# Reading the interface between a minibinder and a DUF1643 protein

The starting design is an 87-residue minibinder with three helices, the second of which lies across a largely loop-built surface of the target. That target is a DUF1643 domain-containing protein from a Candidatus Bathyarchaeota archaeon. Every structure and binding outcome here comes from computation rather than experiment.

Target sequence: MIRVTADIVDSRCVWDGPNNIYRYTLIRIWDKTKPKIAFIGLNPSVADERQDDNTVRKCINIAKRDGYGQLVMLNAYAYRSTDPKGLTCQFDVVGRFNDRYIAEETKSADKVVVAWGNHATDDRHTTLLKVLDGQQLYCFAKNNNGKPKHPLYVSLKTPLVLYSQT

Starting binder sequence: DEDDEDDEDEDDEDDDERKEALRKKVLKRMQKLREILKRFKRQGNTKGMYNVWFLIIMVAQNAHDKYGLDPDDEQHEVLQDADELMQ

The predicted pose of the binder on its target:
């Protein structure tokens, strides 16, 4: 468990559902005079307004490496509970407002990084690309199946490159 | 970070043993969920299958995000089985 570092001057999340079962956004700002980067991962884990997780910390470090001062973390799926009873009660794993937050936050970002990995379904991958239509997208790498590599599997030295569907 | 409850009554070798115990706990949970996924497939419960499959992925990813535990070969096998069951 990793505490938010002291240089973070704004730390926010947008939650939904009982017990914050969905996290639509996680925002970190350490320099509001610098540009904003958006990452779209697979799903939220344990990070909140006061704690990072390993994925969020890696994304912050990459953002700082590339000269960004603001980060928004988004996900292909907004559902964060691991309780099987909740899932068998027919929860929507994407989250009812997730695609709206993705569209809004990425349109205001100076760079958009797609990074949801191989476990996003083919349908979800296709839908996300439609939500992001018209935007220039970056990634760490494209996996063999055309889906973008998740931050879990990259080093801090991995550059961001243009993402193309071809 | 010290947020992982920094269990200070243990040294480096005890930390490796704790991580291995957590890895086994994660694997056992993933394996239980895989059996539920198989049952839902036999029942034709496609919504239940989708939800349980997503849980298997979340359990593995949360283990890395919370404890720094990369999936081992057995966890990769469960993930691969889960993906194949969804086809």
């Amino acid at each position: 468990m990793i505490r938010v570092t002291a240089d973070i001057v704004d730390s926010r999340c947008v939650w939904d559902g009982p017990n914050n079962i969905y996290r639509y956004t996680l925002i970190r700002i350490w320099d509001k005079t610098k540009p904003k980067i958006a990452f779209i991962g697979l799903n939220p884990s344990v990070a909140d307004e006061r704690q990072d997780d390993n994925t969020v910390r890696k994304c912050i470090n990459i953002a700082k490496r590339d000269g960004y001062g603001q980060l928004v973390m988004l996900n292909a799926y907004a559902y964060r509970s691991t309780d099987p009873k909740g899932l068998t009660c027919q929860f929507d794993v994407v989250g009812r407002f997730n695609d709206r937050y993705i569209a809004e936050e990425t349109k205001s970002a100076d760079k958009v990084v797609v990074a949801w990995g191989n476990h996003a379904t083919d349908d979800r991958h296709t839908t996300l690309l439609k939500v992001l239509d018209g935007q220039q997208l970056y990634c760490f790498a494209k996996n063999n199946n055309g889906k973008p590599k998740h931050p879990l599997y990259v080093s801090l030295k991995t550059p961001l490159v243009l993402y193309s569907q071809t | 970070d010290e947020d992982d409850e920094d269990d200070e009554d243990e040294d480096d070798e005890d930390d490796d043993e704790r991580k291995e115990a957590l890895r086994k706990k994660v694997l056992k949970r993933m394996q239980k969920l895989r059996e539920i996924l198989k049952r839902f497939k036999r029942q034709g419960n496609t919504k239940g299958m989708y939800n349980v499959w997503f849980l298997i992925i979340m359990v593995a990813q949360n283990a890395h995000d919370k404890y720094g535990l990369d999936p081992d070969d057995e966890q990769h096998e469960v993930l691969q089985d889960a993906d194949e069951l969804m086809q």

Near the beginning of helix 2, binder Y50, W53, F54, L55, I57 and M58 present a mostly hydrophobic face to a patch that includes target Y77, Y79, L87, V93 and H119. Farther along, the interface turns polar: binder N62 hydrogen-bonds to target S45, while binder H64 and D65 engage the region around target N54. The flanking helices add hydrogen bonds, from binder R29 to the backbone of target T82 and from binder D83 to target H119.

Each trial makes its substitutions in the running best binder and is judged against it.

## Trial 1: D7S/G48M

The pair D7S/G48M is predicted to strengthen binding, and the variant becomes the running best. Binder position 7, in helix 1, has no lasting contact with the target as either aspartate or serine. In helix 2, G48 has none either, but M48 reaches target T88. A methionine can cover surface that glycine leaves open, which plausibly explains the gain, although neither substitution is tested alone.

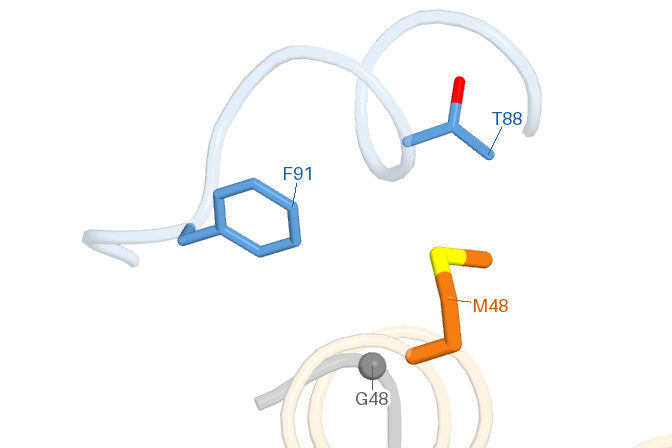
G48M beside target T88 and F91, with the old side chain in gray, the new one in orange and target residues in blue. Here and below, any dashes link polar atoms that lie close in one sampled model; the text follows the consensus of the predictions, so the two can differ.

## Trial 2: D4E

D4E leaves predicted binding essentially unchanged and is not kept. The side chain grows by one methylene group and retains its negative charge, but neither version settles against the target from this acidic stretch of helix 1.

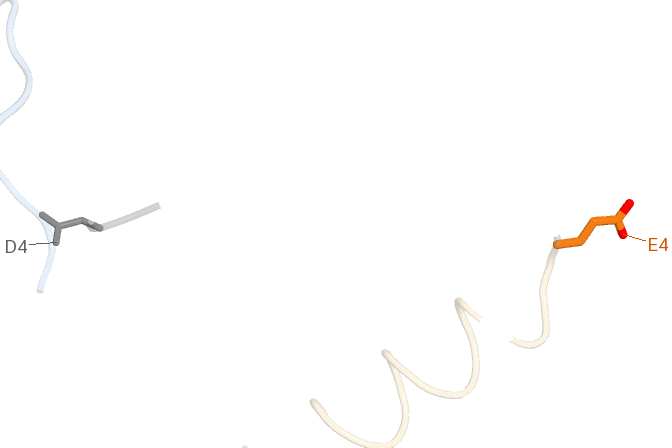
D4E, with the old binder laid onto the new pose and no target residue near enough to draw.

## Trial 3: D4N/D65Y

D4N/D65Y is predicted to destabilize the complex severely and is discarded. Binder D4 has no regular partner, whereas D65 rests against target S45 and D53 and hydrogen-bonds with target N54 and T55, partly through backbone atoms. The variant cannot be placed reliably, so its contacts are unknown. Tyrosine removes a negative charge near target D53, which might seem helpful, but its bulk probably disrupts the close polar fit. A contribution from D4N cannot be excluded.

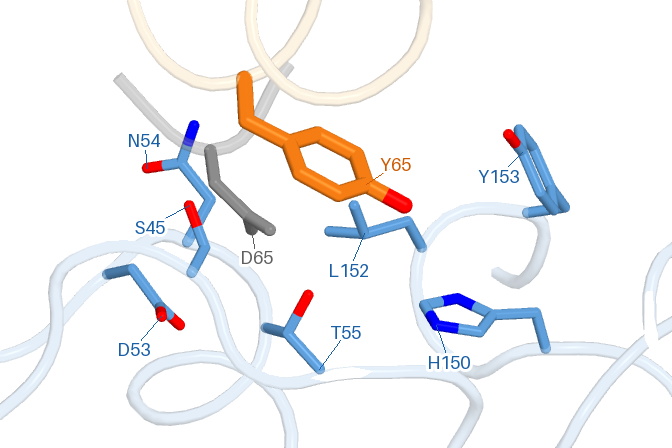
D65Y among target residues including S45, D53, N54 and T55.

## Trial 4: E2K

The predicted effect of E2K is negligible, so the running best stands. Binder E2, in the loop at the start of the chain, only grazes target M1, and K2 finds no consistent partner. Reversing a charge so peripheral to the interface appears to matter little.

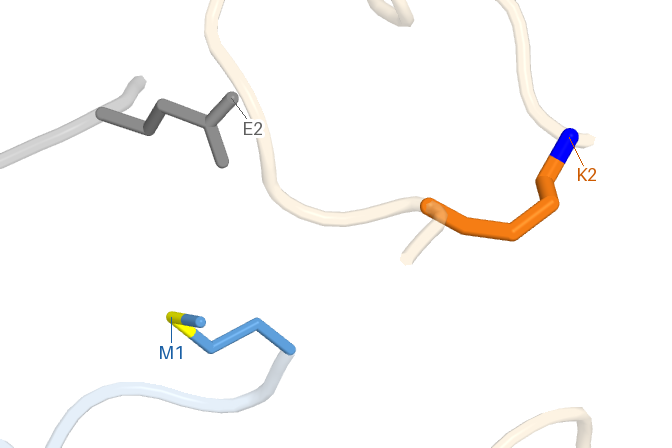
E2K and target M1, with the old binder superimposed on the new pose.

## Trial 5: D4L

With D4L, the design is about as likely to bind as before, by the model, and the substitution is dropped. Neither residue holds a contact with the target. Hydrophobic side chains generally help when they are buried against something, and this leucine seems to have no target surface to cover.

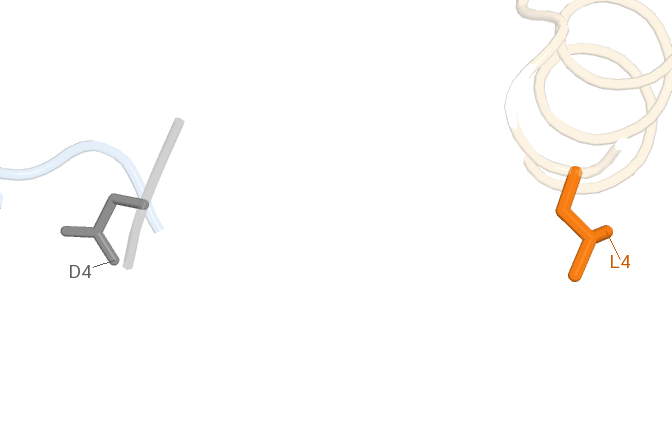
D4L, with the old binder overlaid on the new pose and no target residue within drawing range.

## Trial 6: N51R/M58L

N51R/M58L is predicted to weaken binding sharply, and neither substitution is retained. In the running best, binder N51 lies against target F91, and binder M58 against target Y79 and R80. Arginine adds length and charge, while leucine replaces a flexible chain with a branched one. Either could disturb the seating of helix 2, but the variant has no dependable placement to show which does.

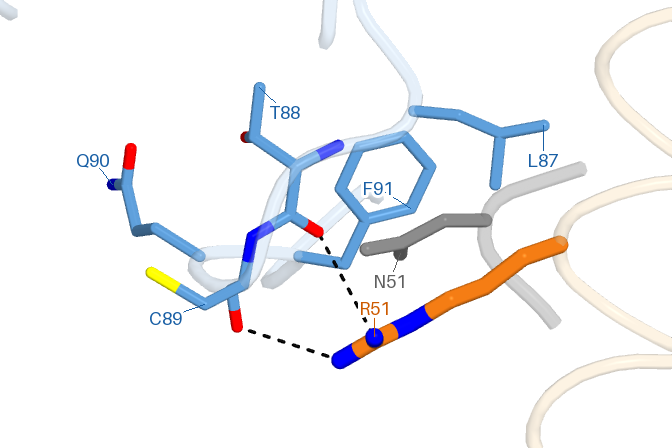
N51R alongside the target loop from L87 to F91.

## Trial 7: I57N

I57N is predicted to impair binding, so isoleucine stays. Binder I57 sits in the middle of helix 2 against target H119, and with asparagine there the binding arrangement becomes uncertain. The two side chains are broadly similar in size, which suggests that a polar amide is a poor replacement for hydrocarbon against this histidine ring.

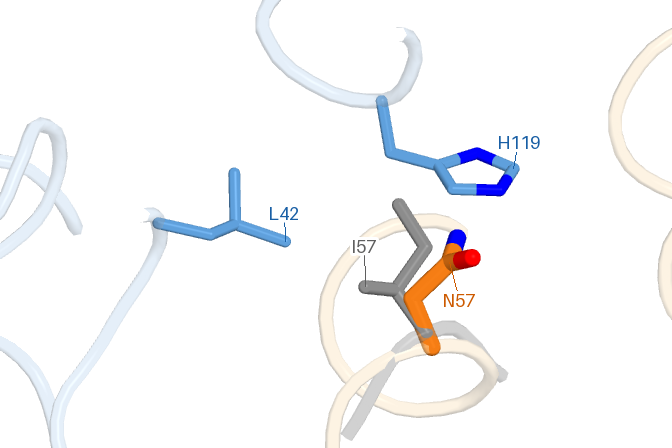
I57N next to target L42 and H119.

## Trial 8: Y50F/L55E

For Y50F/L55E the predicted effect is negative, and the pair is set aside. Beforehand, binder Y50 touches target V93 and binder L55 touches target L87; afterward, the complex is too uncertain to read. Y50F removes only a hydroxyl, whereas L55E puts a charge at a hydrophobic contact. The cost of drawing glutamate out of water is the likelier cause, though the trial does not separate the two.

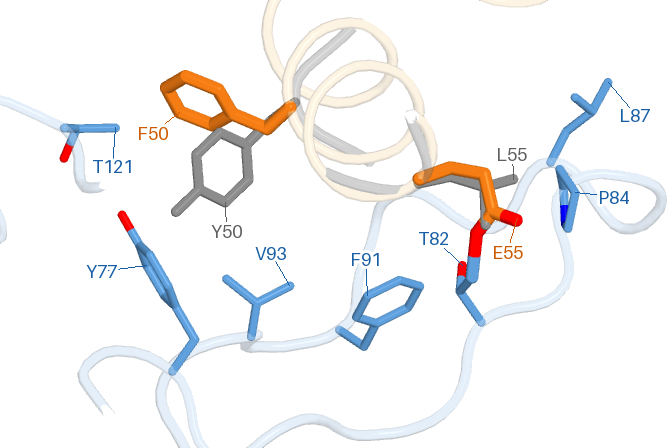
L55E and Y50F with target residues including P84, L87, F91 and V93.

## Trial 9: D4E/M58S

D4E/M58S is predicted to stabilize the complex, and both substitutions pass into the running best. Binder position 4 still has no partner, and D4E alone is neutral in trial 2, so the gain most likely comes from M58S. Serine gives up methionine's contacts with target Y79 and R80 and instead hydrogen-bonds to target N43. A small polar group seems to suit this spot better than a long hydrophobic one.

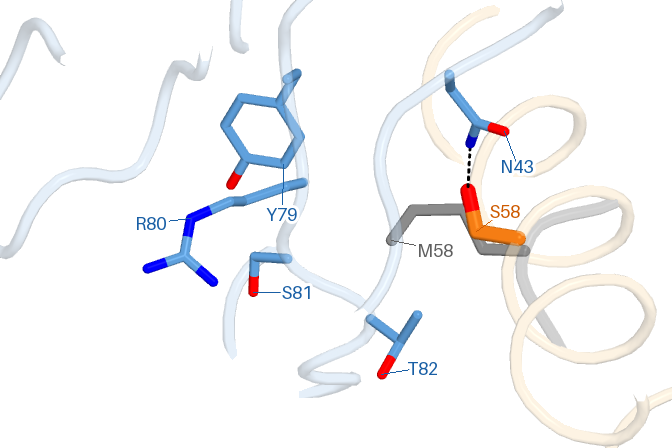
M58S with target N43 and the target loop from Y79 to T82.

## Trial 10: Q61Y

Q61Y makes the design more likely to bind, by the model, and is carried forward. Binder Q61, in helix 2, hydrogen-bonds to the side chain and backbone of target N43. Y61 exchanges those bonds for packing against target L42, H119, H150 and L152. Other contacts also appear: binder N62 with target S45, binder H64 with target N54, and binder P71 with target L152.

The broad ring probably fills the space among these leucines and histidines well enough to outweigh the lost bonds, particularly as binder S58 still partners target N43.

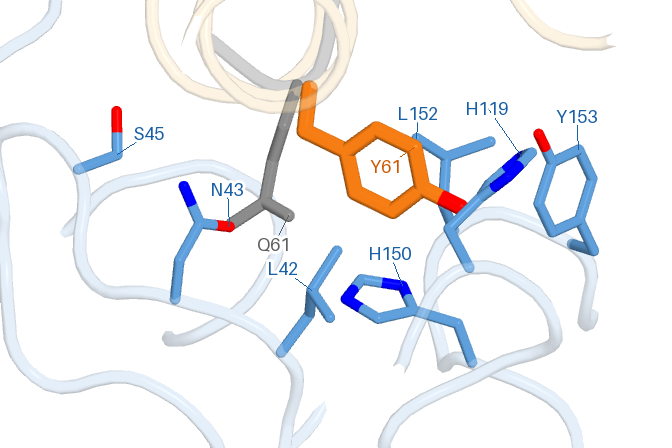
Q61Y amid target residues including L42, N43, H119, H150 and L152.

## Trial 11: S58Y

S58Y is predicted to weaken binding, and serine is retained. Binder Y58 leans on target R80, S81 and T82 but lacks the hydrogen bond to target N43. Although binder H76 gains contact with target Y153, binder L55 loses its packing with target T82, as does binder N62 with target S45. The large ring may be nudging the helix out of position. Both methionine and tyrosine fare worse than serine here, consistent with a site that favors a small hydrogen-bonding residue.

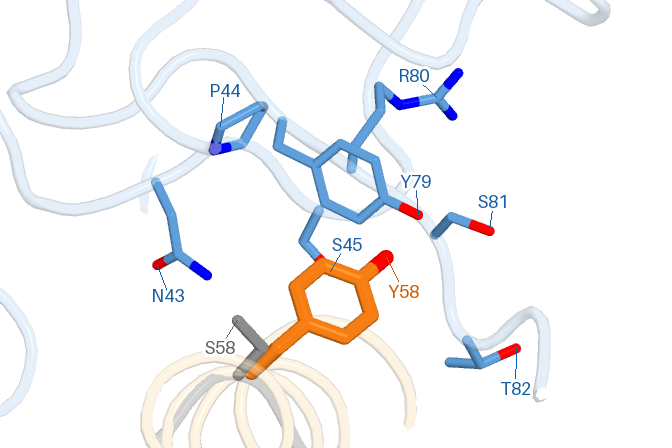
S58Y near target residues including N43, R80, S81 and T82.

## Trial 12: Y50R/N62Y

By the model, the Y50R/N62Y variant is less likely to bind, and it goes no further. Binder R50 loses tyrosine's contact with target V93. Binder Y62 touches target V46 and T82 but gives up asparagine's hydrogen bond to target S45. Elsewhere, binder I36 parts from target L87, and binder N51 and L55 lose, respectively, a hydrogen bond and a packing contact with target F91. The missing aromatic contact, the missing polar bond or both could account for the decline.

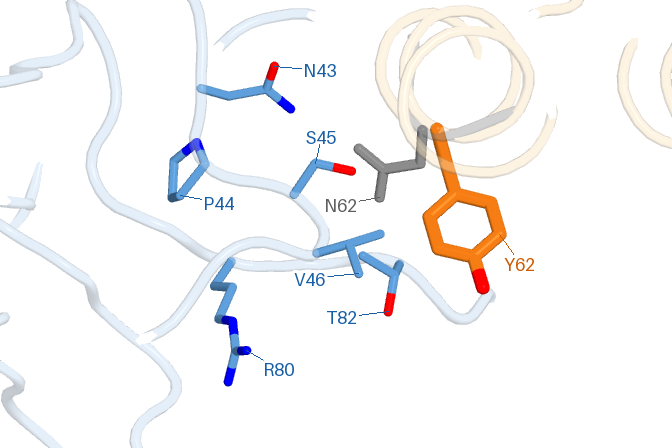
N62Y with target residues including N43, S45, V46 and T82.

## Trial 13: I57Y

The predicted effect of I57Y is strongly negative, and the running best is unchanged. Binder I57 meets target H119, while the tyrosine variant finds no convincing position on the target. Crowding is a reasonable guess, since binder Y61 now lies against the same histidine. Taken with I57N, this points to a need for a nonpolar side chain of moderate size.

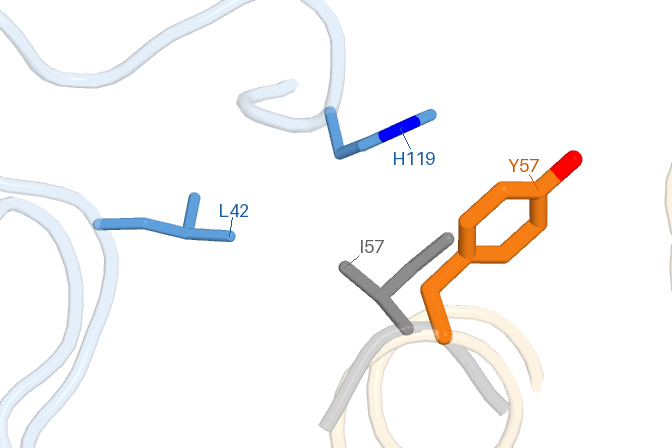
I57Y beside target L42 and H119.

## Trial 14: K47H/H76T

K47H/H76T makes no appreciable difference to predicted binding and is not adopted. In helix 2, binder H47 keeps lysine's contact with target Q90 and adds a hydrogen bond to the backbone of target F91. In helix 3, binder T76 loses histidine's faint touch on target Y153, and nearby binder P71 leaves target L152. These changes may cancel, or each may be too small to matter.

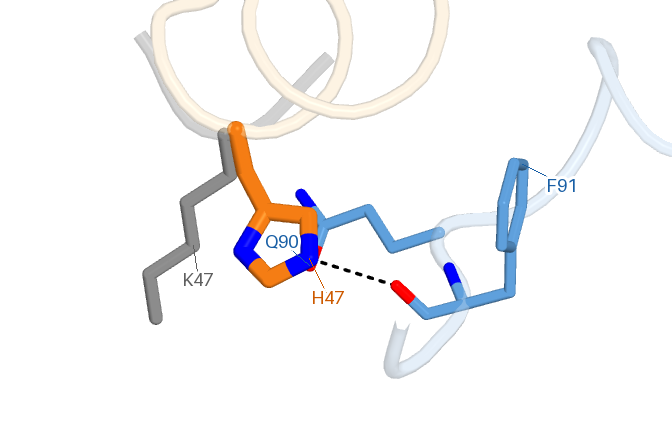
K47H next to target Q90 and F91.

## Trial 15: H64Y

H64Y is predicted to improve binding and joins the running best. Near the end of helix 2, binder Y64 preserves histidine's contacts with target N54 and L152, including the hydrogen bond from its own backbone to N54. It also forms a hydrogen bond to target K58. The likely advantage is that tyrosine keeps a flat ring in place while its hydroxyl reaches a more distant partner.

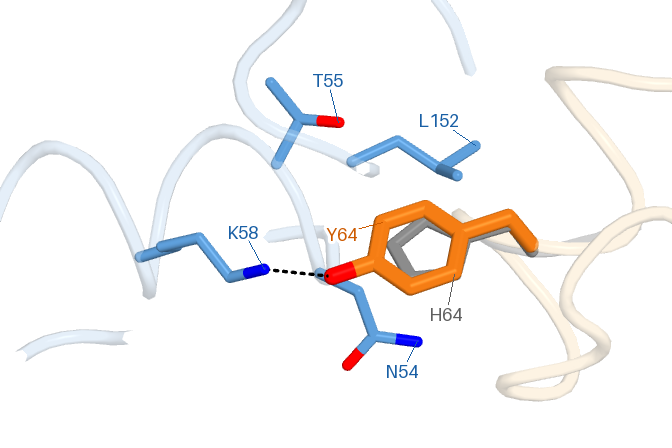
H64Y with target N54, T55, K58 and L152.

## Trial 16: N51K/Y64L

N51K/Y64L is predicted to destabilize the complex greatly and is rejected. In the running best, binder N51 nestles against target Q90 and F91 and hydrogen-bonds to the latter's backbone, while binder Y64 engages target N54, K58 and L152. The variant yields no trustworthy arrangement. Lysine may be too long for asparagine's niche, and leucine has neither ring nor hydroxyl, so either could be responsible.

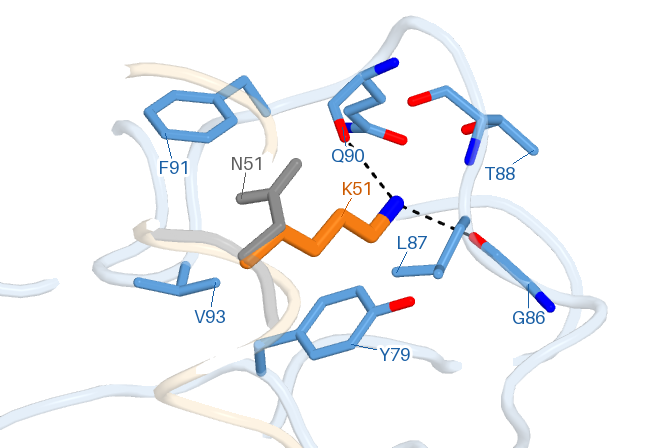
N51K among target residues including L87, Q90 and F91.

## The final design

The best design overall is that of trial 15, carrying D4E/D7S/G48M/M58S/Q61Y/H64Y. By the model, it is far more likely to bind than the starting design, and its interface is predicted with confidence.

Final binder sequence: DEDEEDSEDEDDEDDDERKEALRKKVLKRMQKLREILKRFKRQGNTKMMYNVWFLIISVAYNAYDKYGLDPDDEQHEVLQDADELMQ

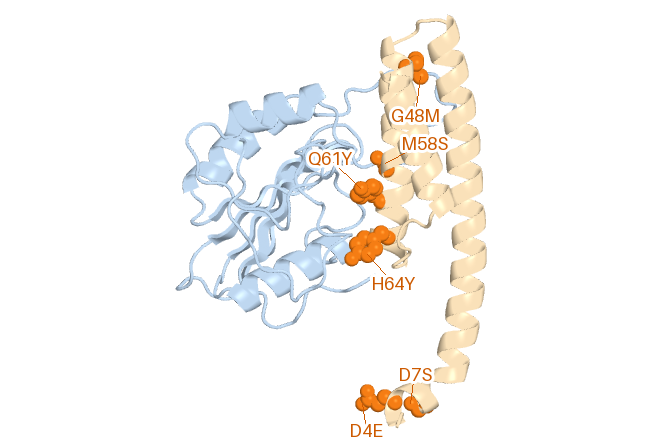
The whole final complex, with the target in pale blue, the binder in pale orange and side chains that differ from the start as orange spheres.

## What this target wants from a binder

The predictions favor an interface carried by helix 2, beginning with hydrophobic and aromatic side chains. Binder M48 and L55 cover the target loop around L87, and binder Y50, W53 and F54 span target V93, Y77, Y79 and H119. Binder position 57 does best with a mid-sized nonpolar residue against target H119, and position 61 with an aromatic ring among target L42, H119, H150 and L152.

Polar groups are favored where they have specific partners. Binder S58 and N62 serve target N43 and S45, binder Y64 reaches target K58, binder D65 bonds with target N54 and T55, and binder N51 meets the backbone of target F91.

The predictions argue against a polar or bulky residue at binder position 57 and a large one at 58. With less certainty, because the substitutions come in pairs, they also discourage long positive side chains at binder positions 50 and 51, a negative charge at 55, large rings at 62 and 65, and loss of the ring at 64. The changes tried alone at binder positions 2 and 4, outside the main interface, offer no predicted benefit.